The starting design is a helical minibinder of 93 residues, modelled against a cystatin domain-containing protein from Buddleja alternifolia.

Target sequence: MAPKPLSLLFVLSVLVASFSYEASAGGEYQRIIDLKDPHVVHIGEFAVTEHNNQNKTTLEFVEIVKGEKQVVAGFNYKLLIAAKDGATSMPNNYEAVIFEDLQSVLKLKSFKIVST

Starting binder: MSLKEKIKRFFEEFEIKLAEKLAEELAKGKGDPEYLWEIFNKMEKELRKKVIRELGDDPEVSLEYAKFALAIYDAFEIFIELLEEELEEEEEQ

Co-folded model of the target and the binder:
């Protein structure tokens, strides 16, 4: 495997940075394309754990189904999370909103089951 | 110098360092996408600490930082997508 040239990475970086920076000024949610990002997975795991702690439940995180993030003073994440309720073998979907500040501190803002 | 320009300079330096680190790891054959994401996230977290130390974390700083951070995340997503396509093509051939 040969790595892509550094010049290609810089070209893509410049084009995306210009476009994404301007789009974020509008404050809209943007789709998270790569759900393999361990940071996004960690945020989803936090949402399930924090929900369990606040509500004395035992949901088991399964995966991120899809997600969006929004630039504020920090980041808001709106994630569709698959998690198991111990009463069933089939995961349910939950919509969570999580705030991450610049110091990487997370706060669960909402966590709700969505209909199947 | 404006807040936007100060933060932009932090990200220009970050882009160079990230490109150098990625090239180094790829030259060693360490091109696993999840590993490269871990590198990206670690380096971006270190950049946050540097920006907070020098500029603070009030809402104006946090907003400008987040705008640039989103742009770089999108660039890195494209880089990873292209790398994954290259790996899949090699396996098929």
């Amino acid at each position: 495997m040969a790595p892509k040239p550094l010049s290609l990475l810089f070209v893509l970086s410049v084009l995306v940075a210009s476009f994404s920076y301007e789009a974020s000024a509008g404050g809209e949610y943007q789709r998270i394309i790569d759900l393999k990002d361990p940071h996004v997975v960690h945020i989803g795991e936090f949402a399930v754990t924090e929900h369990n702690n606040q509500n004395k439940t035992t949901l088991e995180f399964v995966e991120i189904v899809k997600g969006e993030k929004q630039v504020v003073a920090g980041f808001n994440y709106k994630l569709l999370i698959a998690a198991k309720d111990g009463a069933t073998s089939m995961p349910n979907n939950y919509e969570a909103v999580i705030f991450e500040d610049l110091q990487s501190v997370l706060k669960l803002k909402s966590f709700k089951i969505v209909s199947t | 110098m404006s807040l936007k320009e100060k933060i932009k300079r932090f990200f220009e330096e970050f882009e160079i360092k990230l490109a150098e680190k990625l090239a180094e790891e790829l030259a060693k054959g360490k091109g696993d996408p999840e590993y490269l994401w871990e590198i990206f996230n670690k380096m971006e977290k270190e950049l946050r600490k540097k920006v907070i130390r020098e500029l603070g974390d009030d809402p104006e700083v946090s907003l400008e930082y987040a705008k640039f951070a989103l742009a770089i995340y999108d660039a890195f997503e494209i880089f990873i997508e292209l790398l994954e396509e290259e790996l899949e093509e090699e396996e098929e051939q």

The binder's third helix supplies most of the interface, lying along the target's N-terminal helix and against the strand residues K69, V71 and F75. The binder's first helix also meets that target helix, while its second reaches the target's D34 to P38 and E100 to S104. All structures and outcomes here are model predictions, and experiments might show otherwise. Each design makes a swap in the current lead, initially the starting binder, and is compared with it.

Q: How does D57->S rate as a change to predicted binding?

A: Harmful, most likely. The binder's D57 sits in the loop before helix 3 and hydrogen bonds to the target's Q103. Serine keeps that bond, so the contacts do not explain the drop. Aspartate's charge or its way of supporting the loop may matter. D57 stays.

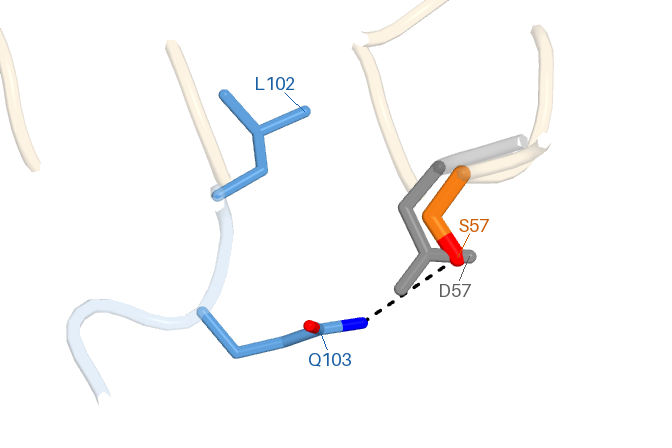
D57->S beside the target's L102 and Q103, with the old side chain gray, the new one orange and target residues blue. In every panel, a dashed line is a polar contact in that particular model; the text goes by what most predictions agree on, which may be fewer bonds.

Q: Does the model predict a gain, a loss or no change from F68->I?

A: A loss. Both side chains rest against the target's Y21 from helix 3, but with isoleucine the binder's K4 loses Y21, its A69 loses the target's F75, and its D74 no longer bonds to the target's S20. A flat aromatic ring probably seats this helix better than a branched side chain.

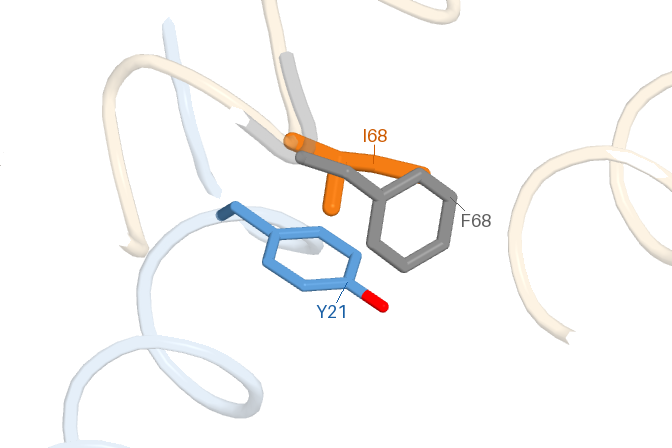
F68->I with the target's Y21.

Q: What happens to predicted affinity with A71->P?

A: It holds about steady, so alanine stays. A71, in the binder's helix 3, touches the target's A17, while proline makes no lasting contact. The pose shifts: the binder's D74 and A75 leave the target's S20 and S13, and its F79 and L82 meet the target's V11 and F10. These new hydrophobic contacts may offset the losses.

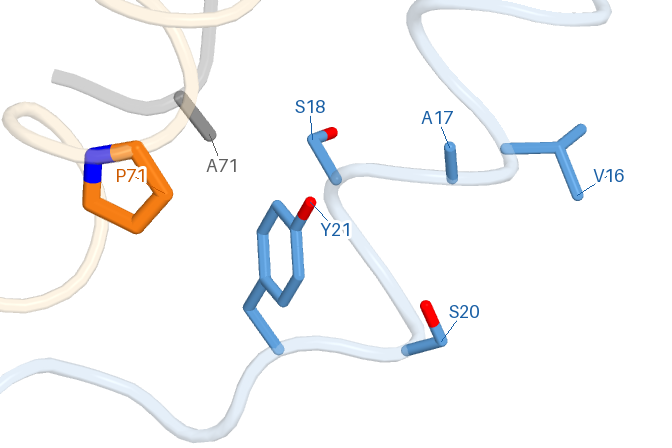
A71->P near the target's V16, A17, S18, S20 and Y21.

Q: How would you describe the expected impact of A66->V on binding?

A: Strongly negative. The binder's A66 nestles against the target's V71, G74 and F75 from helix 3. With valine, the model cannot place the binder confidently. The likely reason is that the surfaces approach so closely here that two extra methyl groups do not fit.

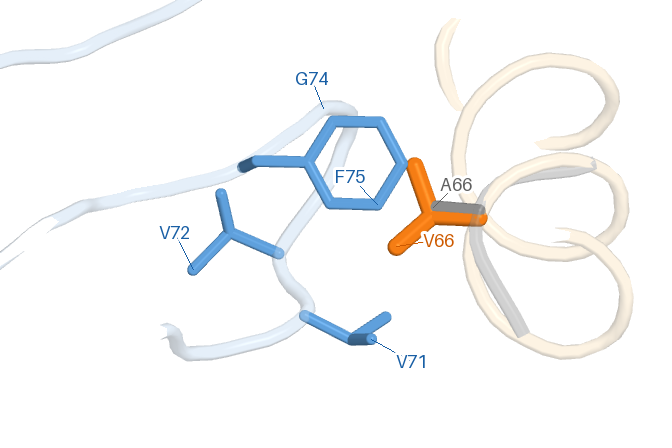
A66->V laid onto the earlier design's pose, with the target's V71, V72, G74 and F75.

Q: How does P59->M rate for predicted binding?

A: Probably harmful. At the start of the binder's helix 3, either residue only grazes the target's A73. The pose moves, however. The binder's E15 gains the target's V16, while its A69 and D74 lose the target's F75 and S20. Proline suits the first turn of a helix and may help set this one's position.

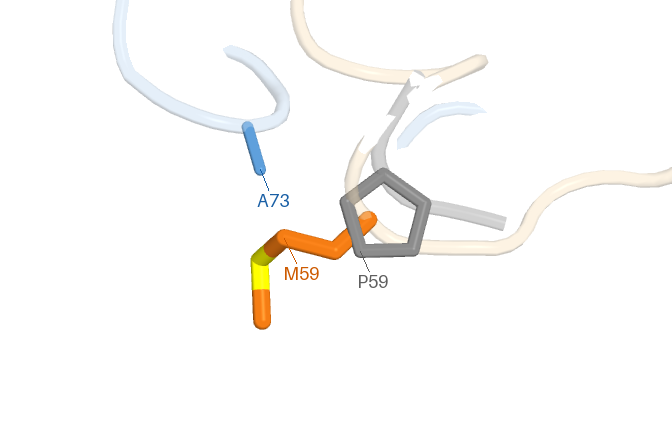
P59->M beside the target's A73.

Q: Is L22->F predicted to bring a gain, a loss or no change?

A: A large loss. L22, in the binder's helix 1, has no persistent target contact in the current lead, yet phenylalanine leaves the complex without a reliable pose. The bulkier ring may disturb the packing of the binder's helices or crowd the target helix nearby.

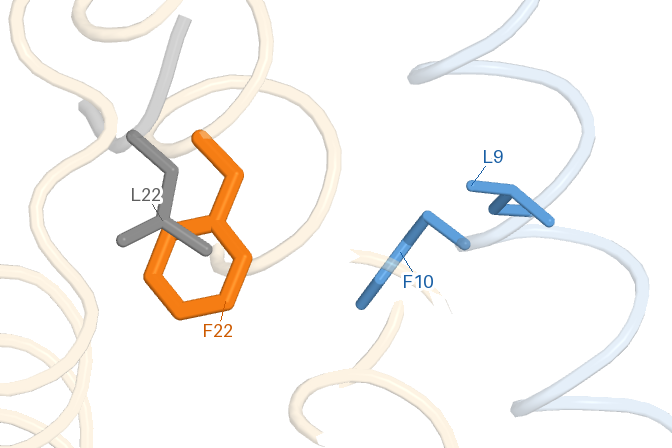
L22->F near the target's L9 and F10.

Q: How does predicted affinity respond to V61->A?

A: It falls. V61, early in the binder's helix 3, makes no sustained contact with the target, and the alanine variant's placement is uncertain. No lost contact accounts for this, though valine may fill space that holds the binder's own fold together.

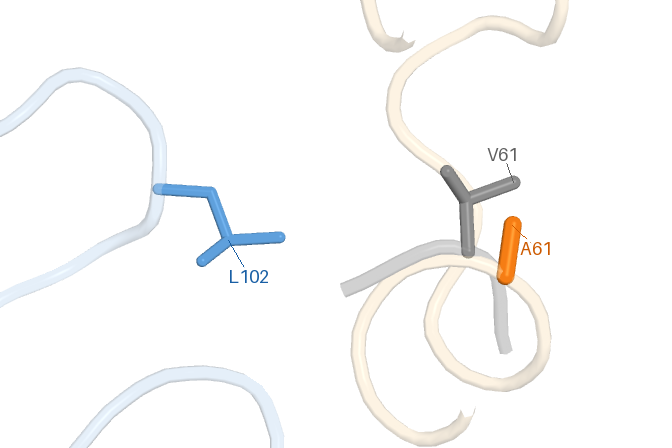
V61->A near the target's L102.

Q: What impact is G56->S expected to have on binding?

A: Negligible, most likely. This position lies in the loop between the binder's second and third helices, and neither residue engages the target. The loop seems to tolerate a small side chain, and the current lead keeps its glycine.

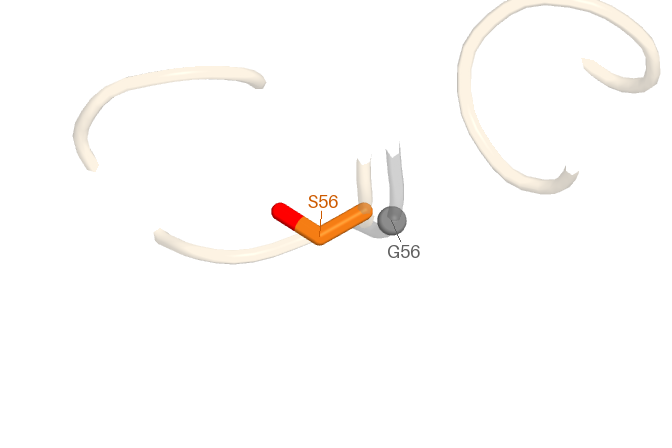
G56->S, with no target residue close enough to be drawn.

Q: How would you rate E84->K as a change to predicted binding?

A: Strongly beneficial, and this design becomes the current lead. Late in the binder's helix 3, E84 forms a salt bridge with the target's K36 but also sits near the target's negative D34. Lysine gives up the K36 bridge and pairs with D34, and turning that repulsion into attraction probably drives the gain. The binder's E86 also picks up a salt bridge to the target's K4, although the binder's E81 now lies near the like-charged D34.

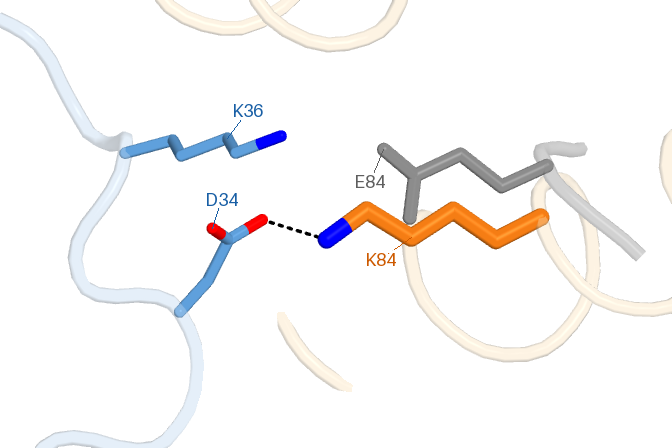
E84->K with the target's D34 and K36.

Q: Gain, loss or no change in predicted binding from L18->I?

A: Loss. In the current lead, L18 of the binder's helix 1 leans on the target's F10, a contact isoleucine does not hold. The binder's N41 and L70 gain the target's H39 backbone and S24, but its K67, A71 and Y73 lose the target's A25, A17 and D37. Branching nearer the backbone seems to give the wrong shape for reaching F10.

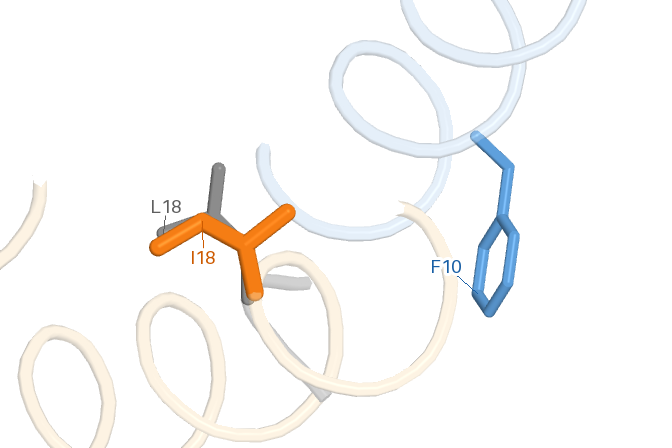
L18->I beside the target's F10.

Q: What change in predicted affinity follows from E86->Y?

A: It falls sharply. E86, near the end of the binder's helix 3, touches the target's K4 and forms a salt bridge with it, whereas tyrosine finds no stable partner. The pose shifts, and the binder's K4, E64 and K67 all leave the target's Y21. New contacts from the binder's K4 and E15 to the target's E22 and L15 do not make up for it. The wider rearrangement may cost more than the bridge itself.

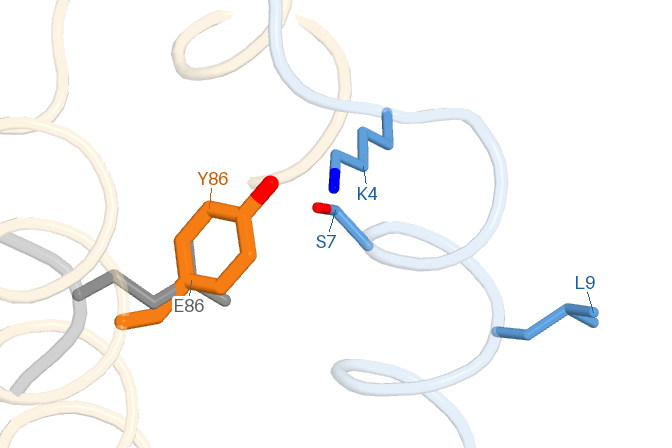
E86->Y near the target's K4, S7 and L9.

Q: How would you describe the modelled effect of Y73->F on binding?

A: Strongly negative. In the current lead, Y73 of the binder's helix 3 hydrogen bonds to the target's D37. Phenylalanine lacks the hydroxyl and only brushes the target's K69, while the binder's A71 loses the target's A17. A polar tip probably suits these charged surroundings better than a bare ring.

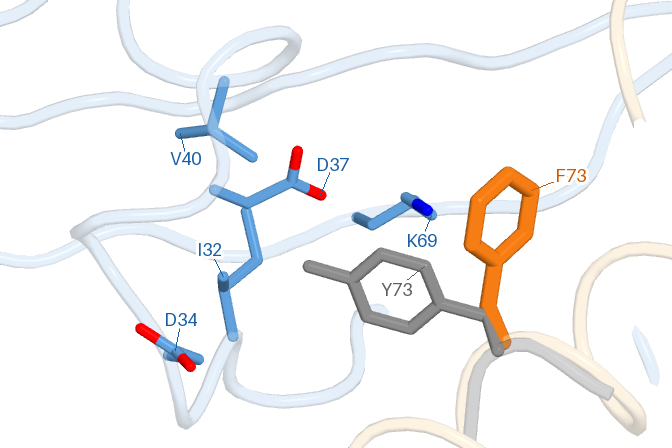
Y73->F among the target's I32, D34, D37, V40 and K69.

Q: How does E64->D rate in terms of predicted binding?

A: Harmful, most likely. The binder's E64 hydrogen bonds from helix 3 to the target's Y21. Aspartate has the same charge but is a carbon shorter, apparently too short to hold the bond. The binder's D74 also loses its bond to the target's S20, and its E86 parts from the target's K4.

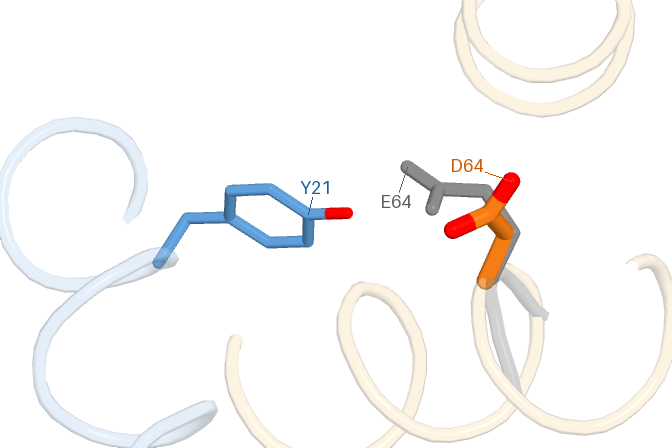
E64->D with the target's Y21.

Q: Does the prediction for A27->S show a gain, a loss or no change?

A: No real change, and the swap is not kept. A27, in the binder's helix 1, just skims the target's M1 and P3, and serine makes no regular contact. The bridge from the binder's E86 to the target's K4 disappears too, which suggests it contributes little alone.

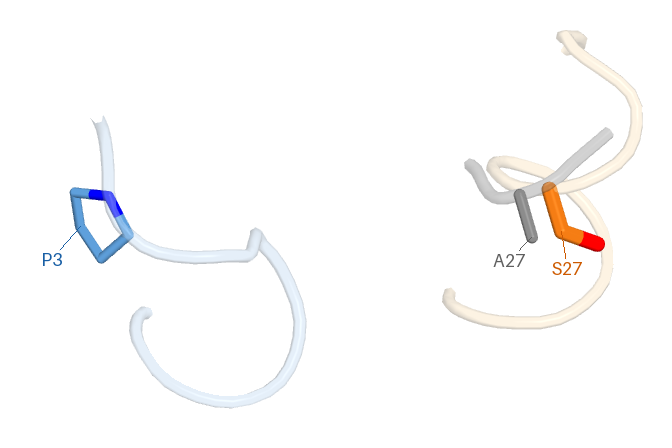
A27->S near the target's P3.

Q: What does L70->M do to predicted affinity?

A: It rises, and this design becomes the current lead. Midway along the binder's helix 3, leucine contacts the target's Q30 and V71. Methionine keeps V71 and trades Q30 for S24 and K69, its longer, flexible chain plausibly fitting better between the target's helix and strand. The gain comes even though the binder's Y73 loses its bond to the target's D37 and its E86 leaves the target's K4, so neither link appears essential.

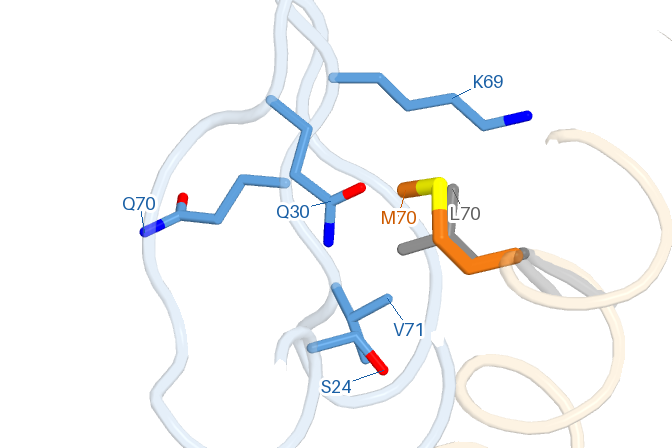
L70->M among the target's S24, Q30, K69, Q70 and V71.

Q: What is the expected impact of E81->M on binding?

A: Probably negligible. Methionine removes a negative charge in the binder's helix 3 that sits near the target's D34, but it makes no firm contact of its own. The repulsion may be mild, perhaps softened by the binder's nearby K84. E81 stays.

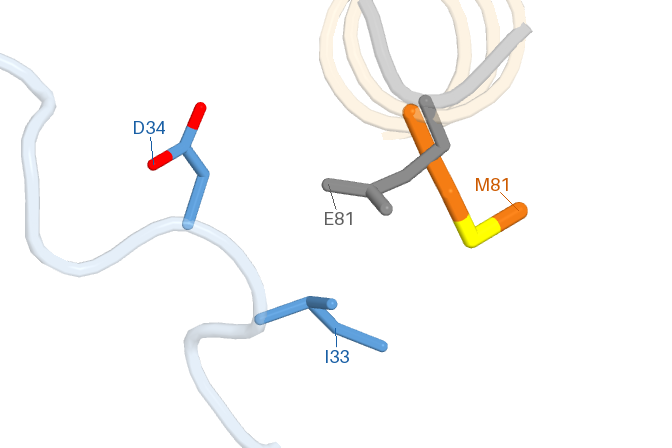
E81->M near the target's I33 and D34.

Q: How would you rate Y65->F for predicted binding?

A: Neutral, most likely, so tyrosine remains. Either ring lies against the target's L102 from the binder's helix 3, which suggests the hydroxyl matters little here. The binder's D74 gains a hydrogen bond to the target's Q30, without a clear benefit.

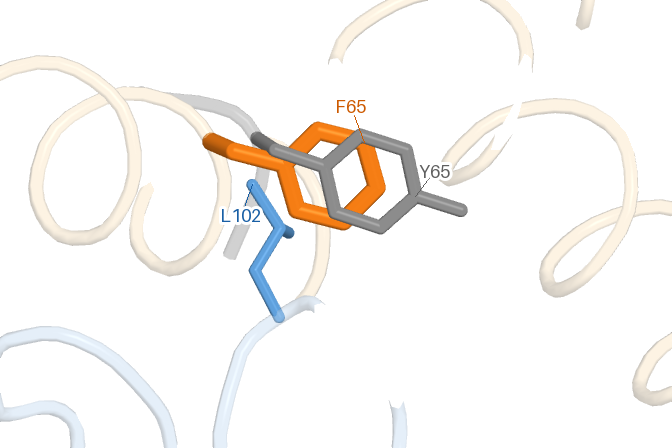
Y65->F with the target's L102.

The best design overall carries E84->K/L70->M. It is predicted to bind far better than the starting design, and its interface is modelled with confidence.

Final binder: MSLKEKIKRFFEEFEIKLAEKLAEELAKGKGDPEYLWEIFNKMEKELRKKVIRELGDDPEVSLEYAKFAMAIYDAFEIFIELLKEELEEEEEQ

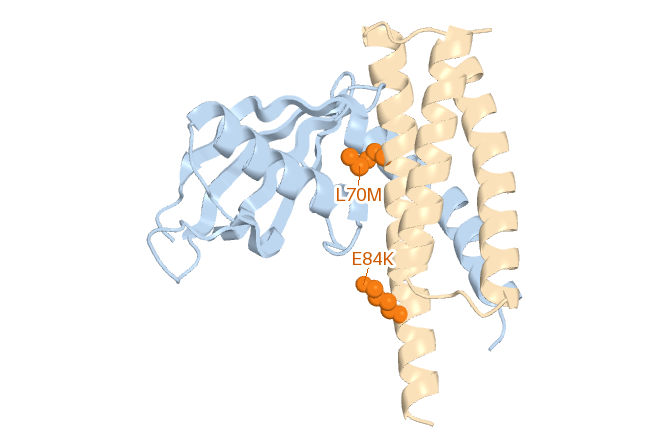
The final complex, with the target pale blue, the binder pale orange and side chains that differ from the start as orange spheres.

For this target, the predictions favor a long, closely seated helix. On the binder, that means a small alanine at 66 against the target's V71, G74 and F75, a flexible methionine at 70 reaching S24, K69 and V71, and a positive lysine at 84 facing D34. The target's Y21 is best served by an aromatic ring at binder position 68 and a full-length glutamate at 64, and its F10 by leucines at 18 and 22. Tyrosine is preferred at binder position 73, while either tyrosine or phenylalanine serves at 65. The binder's W37, N41, R48 and E77 also supply polar contacts throughout the comparison of start and finish, though no swap tests them.

The models argue against extra bulk at binder positions 22 and 66, isoleucine at 18 or 68, a shorter acid at 64, and an acid at 84. They also favor keeping the binder's D57, P59, V61 and E86 over the replacements tried, a reminder that a residue with little direct contact can still matter to the predicted fit.